The target was a thioesterase from Alphaproteobacteria, or possibly one domain of it. Its site combined a largely hydrophobic patch of β-strands, edged by basic side chains, with neighbouring loops rich in positive charge.

Target sequence: MPTKSFAIPIRILPEDIDFMGHVNNARYLSWVQDVVFQHWQKLAPAEEVASKAWVALKHEITYRRPAFLEDDVIAETVLEKIAGARSFYNTVIKRGEDVLAEVQSMWCCIDSETLRPSRINRDVAESYFGLPPKNQPTTGE

Starting design, a 92-residue minibinder: GAIEKAEYILSLLENHDILDVAPEVMKVIKEMLALAAQDPSNKGYILKIYAQSLEETINEVTNDPSLSEDEIEEVKEIAIELAQNMIEFLSQ

The predicted pose of the binder on its target:
Amino acid sequence: MPTKSFAIPIRILPEDIDFMGHVNNARYLSWVQDVVFQHWQKLAPAEEVASKAWVALKHEITYRRPAFLEDDVIAETVLEKIAGARSFYNTVIKRGEDVLAEVQSMWCCIDSETLRPSRINRDVAESYFGLPPKNQPTTGE
Amino acid sequence: GAIEKAEYILSLLENHDILDVAPEVMKVIKEMLALAAQDPSNKGYILKIYAQSLEETINEVTNDPSLSEDEIEEVKEIAIELAQNMIEFLSQ
Repeated sequence: MPTKSFAIPIRILPEDIDFMGHVNNARYLSWVQDVVFQHWQKLAPAEEVASKAWVALKHEITYRRPAFLEDDVIAETVLEKIAGARSFYNTVIKRGEDVLAEVQSMWCCIDSETLRPSRINRDVAESYFGLPPKNQPTTGE
Repeated sequence: GAIEKAEYILSLLENHDILDVAPEVMKVIKEMLALAAQDPSNKGYILKIYAQSLEETINEVTNDPSLSEDEIEEVKEIAIELAQNMIEFLSQ
């Protein structure tokens, strides 16, 4: 059974800390980009990675708690759905059991050669990214 | 402007069979692409991506006669959601 989530550890650096003593909120969006791009780069077929690019269309972020220099932070994302050339990711930034931020992201897949939106093949998403089959009954998803 | 055109597209898609309105929707998409081309900002670029995505979505239905009625309805739902997201983007 494919997993529905993909996670990376986040390395917090002293330059990430703002004058308030915690991580600058703008860094949270770069962490979202990191986990989504690594999800794609590590799991997709090599020719898809070479031929496709992603453009962020929208991020909705809810900041719950600050992050600090010494924190062990994890970014964990799930590909929730695809619609044509668009993909929708839900990302949680967390420290242990504490949720630091929740992010919904919408992305568009672009063909690197034509520079136009490129449909996401559902079989690729199901086989490589853990997207559940469209018509499969799920236990609470 | 661009938001009124996106609202018109949404109205066409919500109130008609997608194959019946596809030519009019494509006409309005091309008008939106022309508006996006006149705006060099990031907002113009994102508008172009939305309009091209909608163009591709409409083409899926018009260019593939083998689609089932369920598949056509799914594409219609994708087009409607895309138009709604485009309106939301333009409203900011």

All structures were computed, and each mutation's effect was inferred from a predicted interface rather than measured.

The starting binder engaged the site through helices 3 and 4. On helix 3, Tyr45, Ile46, Ile49 and Tyr50 covered the target's Val55, Leu57, Met106 and Cys108, while glutamates on both helices paired with target lysines and arginines. Each round mutated the reference, meaning the best design so far, and was judged against it.

In round 1, V75Y was predicted to impair binding severely. Binder Val75, on helix 4, had no consistent target contact, and the variant could not be placed reliably on the target. The contacts therefore left the loss unexplained.

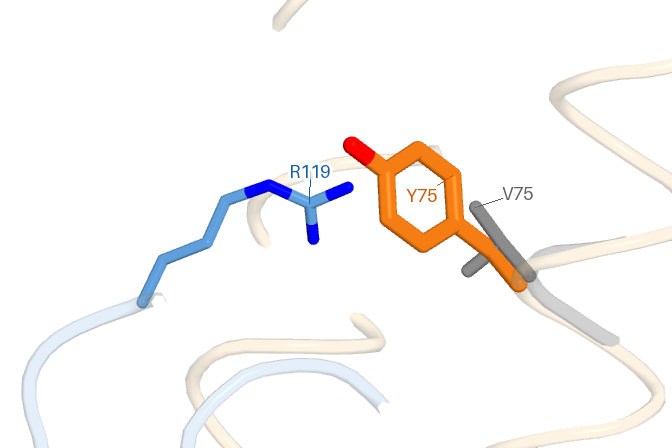
V75Y overlaid on the reference pose near target Arg119, with the old side chain in gray, the new one in orange and target residues in blue. Here and below, any dashes link polar atoms that lie close in one sampled model; the discussion ignores those that don't recur across predictions.

Round 2 introduced Q52Y+E55Q on helix 3 and greatly underperformed in silico. Binder Gln52 had rested against target Pro117, and Glu55 had formed a salt bridge with target Arg116. No dependable complex emerged; added bulk, lost charge or both may have been responsible.

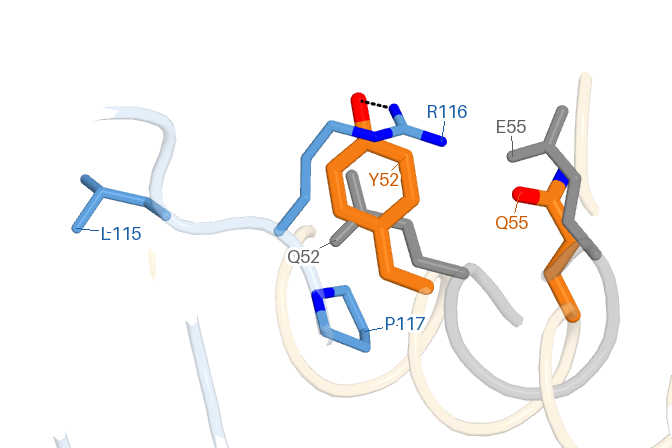
Q52Y+E55Q beside target Leu115, Arg116 and Pro117.

I49M, in round 3, was expected to reduce affinity sharply. Ile49 on binder helix 3 had lain against target Leu57 and Cys108, whereas the methionine variant had no well-defined binding mode. Both residues are hydrophobic, so the patch probably favored the compact, branched shape of isoleucine over a longer, flexible chain.

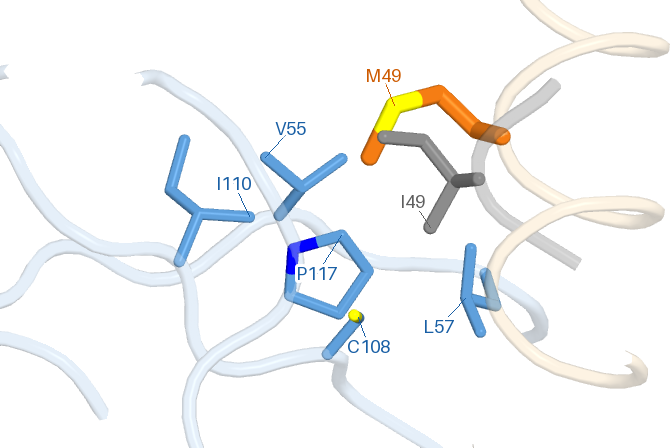
I49M among target Val55, Leu57, Cys108, Ile110 and Pro117.

Round 4 tested I46M, which was predicted to impair binding heavily. Binder Ile46, one helical turn from Ile49, had also contacted target Leu57, and the variant's placement was uncertain. Again, hydrophobicity without a matching shape appeared insufficient.

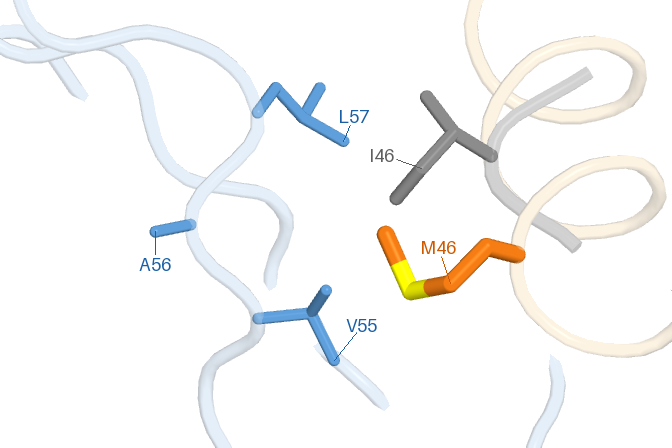
I46M near target Val55, Ala56 and Leu57.

In round 5, the helix 4 pair E81D+L82Y underperformed by a wide margin in silico. Binder Glu81 had bridged to target Lys81 and Arg86, with binder Leu82 leaning on that same arginine. Aspartate keeps the charge but shortens its reach, and tyrosine needs more room than leucine. Either could explain why no reliable arrangement was found.

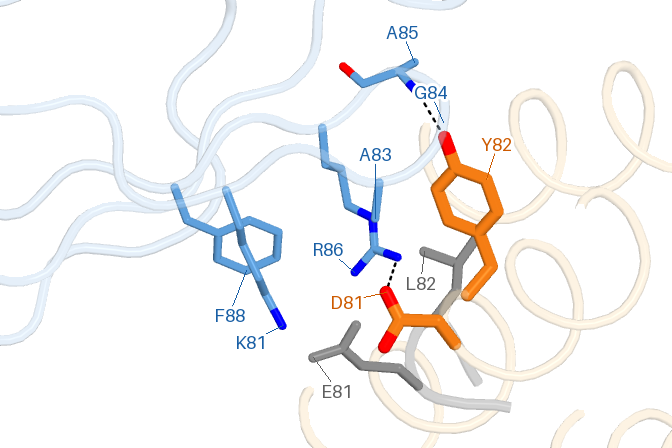
E81D+L82Y with target Lys81, Ala83, Arg86 and Phe88.

With E81W in round 6, affinity was expected to be greatly reduced. Tryptophan could not supply binder Glu81's salt bridges to target Lys81 and Arg86, and the modelled complex was unreliable. This suggested that the position needed an acid, had little room for a large ring, or both.

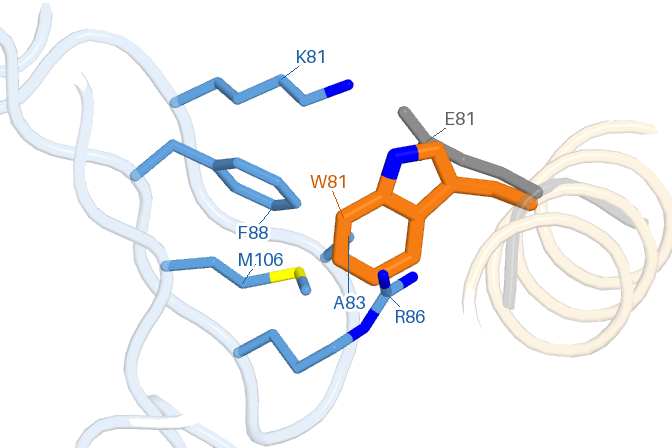
E81W overlaid on the reference pose, near target Lys81, Arg86, Phe88 and Met106.

Round 7, Y50S, was predicted to impair binding substantially. The ring of Tyr50 on binder helix 3 had covered target Leu57 and Met106. The variant lacked a convincing fit, plausibly because a small, polar serine would leave that hydrophobic surface uncovered.

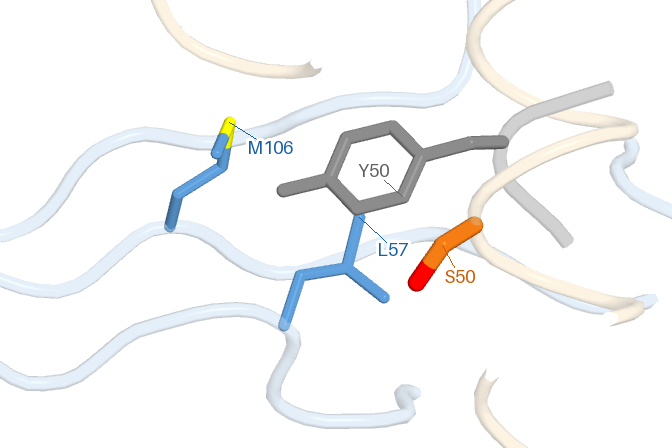
Y50S facing target Leu57 and Met106.

In round 8, I78S performed about as well as the reference in silico and was not kept. Ile78 on binder helix 4 had touched target Ala83, whereas serine hydrogen-bonded to target Arg86. The new polar contact may have offset the loss of modest packing.

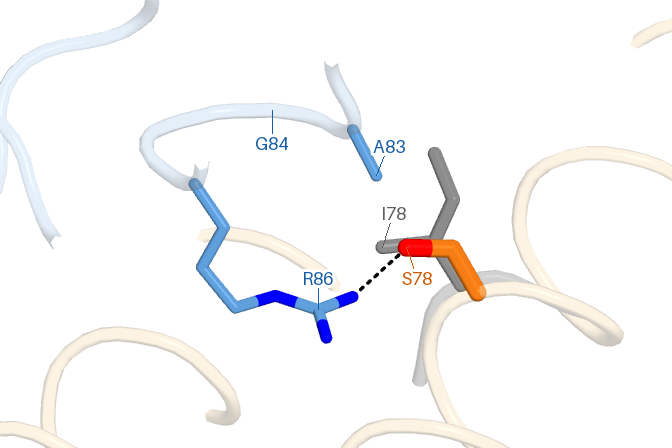
I78S near target Ala83, Gly84 and Arg86.

S53N+I78Y, in round 9, was expected to reduce affinity markedly. Ser53 on binder helix 3 had only grazed target Cys108 and Pro117, while binder Ile78 sat against target Ala83. Both replacements were larger and may have crowded the interface, but the variant had no trustworthy placement, and their effects could not be separated.

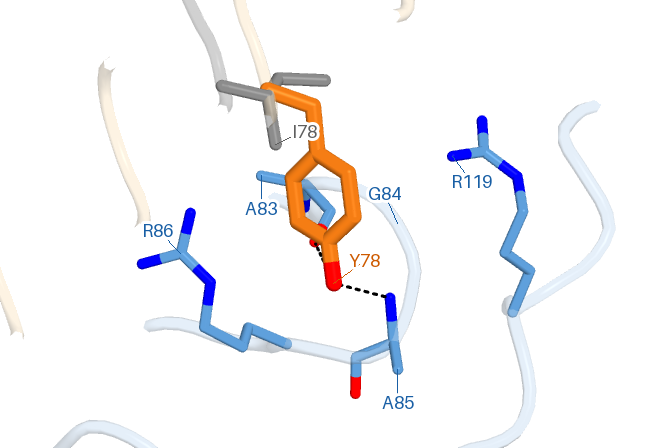
I78Y with target Ala83, Gly84, Ala85, Arg86 and Arg119.

In round 10, I78E was predicted to improve binding greatly, and the variant replaced the starting design as the reference. Binder Glu78 retained the contact with target Ala83 and added a backbone hydrogen bond with target Arg86 and a salt bridge to target Arg119. Glutamate seemed to suit this spot because its methylene groups could pack like the former side chain while its carboxylate reached a positive charge.

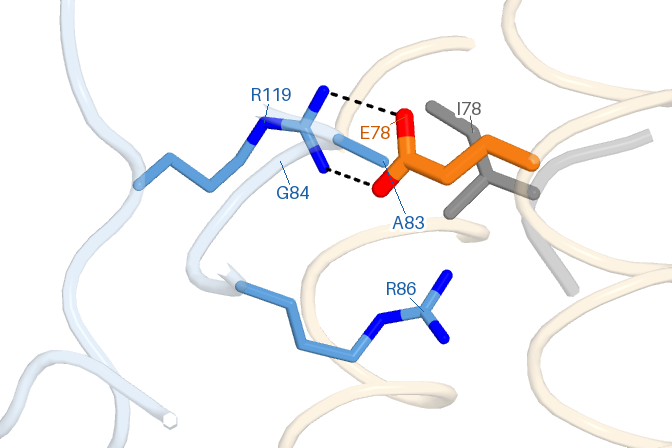
I78E with target Ala83, Gly84, Arg86 and Arg119.

Round 11 added E74F, which strongly underperformed the new reference in silico. Glu74 on binder helix 4, salt-bridged to target Lys134 in the starting design, made only marginal contact with it in the reference. Phenylalanine packed against the lysine, but this apparently did not replace the attraction of a nearby acid.

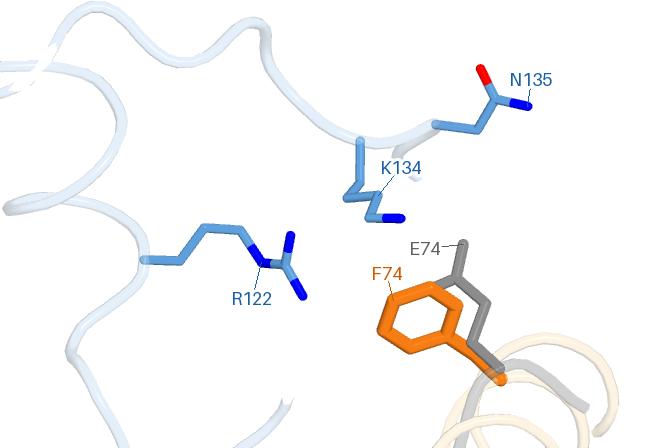
E74F near target Arg122, Lys134 and Asn135.

E78H, in round 12, was expected to reduce affinity steeply. The binder's histidine still touched target Ala83, but the backbone hydrogen bond with target Arg86 and the salt bridge to Arg119 were gone. Those polar contacts thus seemed to underlie the advantage of glutamate.

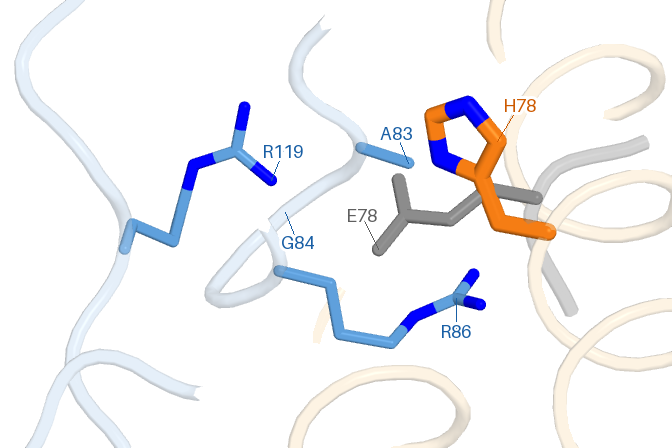
E78H beside target Ala83, Gly84, Arg86 and Arg119.

In round 13, E71L left predicted binding essentially unchanged and was not carried forward. At this position on binder helix 4, glutamate and leucine alike only brushed target Arg122, consistent with a peripheral role.

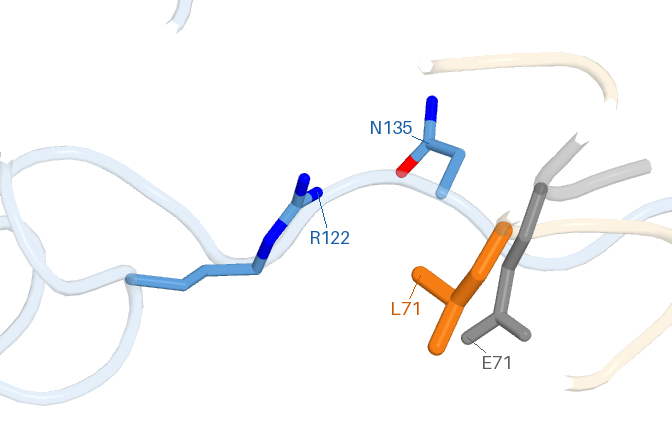
E71L near target Arg122 and Asn135.

Round 14 tested N85F, which roughly matched the reference in silico and was set aside. Asn85 on binder helix 4 had contacted target Met106, and phenylalanine reached both Met106 and target Phe88. Elsewhere, binder Ile49 lost its contact with target Leu57, so a gain in one place may have been cancelled in another.

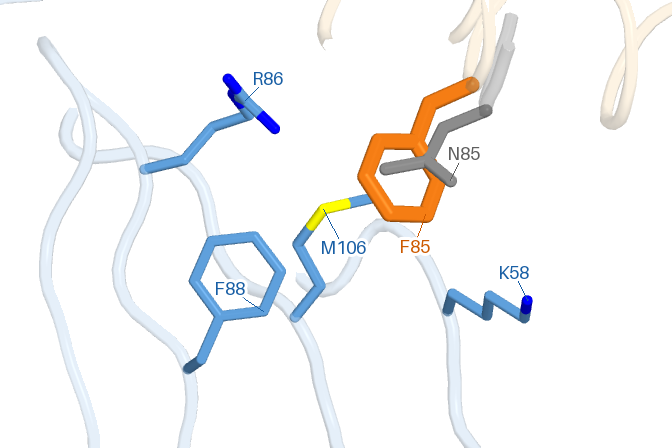
N85F among target Lys58, Arg86, Phe88 and Met106.

For round 15, E78V was predicted to impair binding severely. Valine preserved the binder's packing against target Ala83 but gave up the polar links to target Arg86 and Arg119. As with histidine, contact with the alanine alone appeared a poor substitute for what glutamate offered.

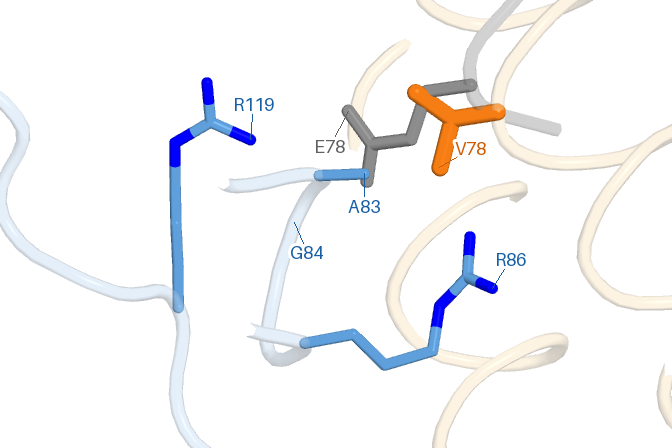
E78V near target Ala83, Gly84, Arg86 and Arg119.

In round 16, E56L+V75Y was expected to enhance affinity, and the variant became the reference. Glu56 on binder helix 3 had formed a salt bridge with target Arg116 in the preceding reference; leucine instead lay against target Ser118 and Arg119. Binder Tyr75 also packed against Arg119, where valine had made no lasting contact, and binder Asn85 gained a hydrogen bond to target Arg86.

Arginine offers an aliphatic stem and a flat head for packing, so surrounding it may have complemented its salt bridges. Neither mutation could be credited alone. V75Y had greatly underperformed in round 1, which suggested that its effect depended on binder Leu56, Glu78 or both.

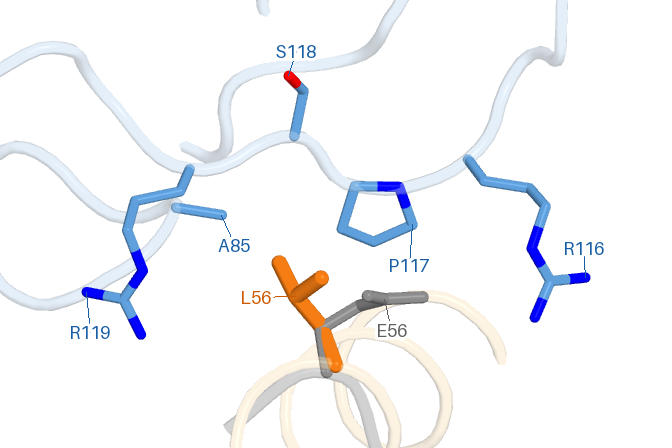
E56L beside target Ala85, Arg116, Pro117, Ser118 and Arg119.

The best design overall carried E56L+V75Y+I78E. It far outperformed the starting design in silico, and its interface was predicted with confidence.

Final sequence: GAIEKAEYILSLLENHDILDVAPEVMKVIKEMLALAAQDPSNKGYILKIYAQSLELTINEVTNDPSLSEDEIEEYKEEAIELAQNMIEFLSQ

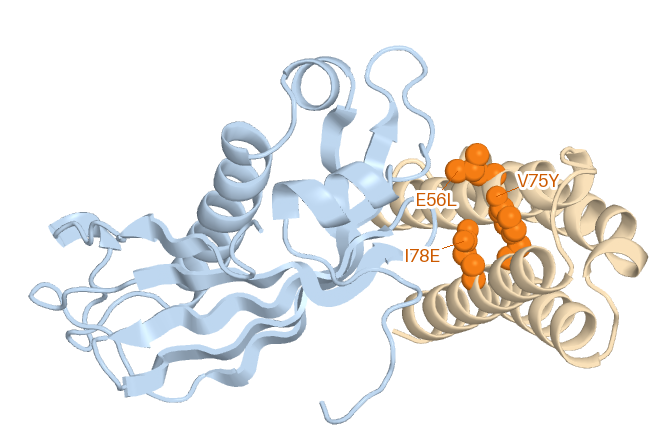
The final complex, with the target in pale blue, the binder in pale orange and side chains that differ from the start as orange spheres.

Taken together, the predictions favored a closely fitted hydrophobic centre surrounded by glutamates. On binder helix 3, the centre called for branched isoleucines at positions 46 and 49 and the ring of Tyr50, together covering target Leu57, Met106 and Cys108. On helix 4, the best-supported acids were Glu78, reaching target Arg119, Glu81, pairing with target Lys81 and Arg86, and Glu74, near target Lys134. Binder Glu55, Glu60 and Glu88 also formed salt bridges but were not tested individually. With Glu78 present, binder Leu56 and Tyr75 were favored as a pair around target Arg119.

The predictions disfavored methionine at binder position 46 or 49, serine at 50, and the aromatic or hydrophobic replacements tried for Glu74, Glu78 and Glu81. Q52Y+E55Q, E81D+L82Y and S53N+I78Y were disfavored as pairs. Positions 71 and 85 tolerated a hydrophobic side chain without predicted benefit.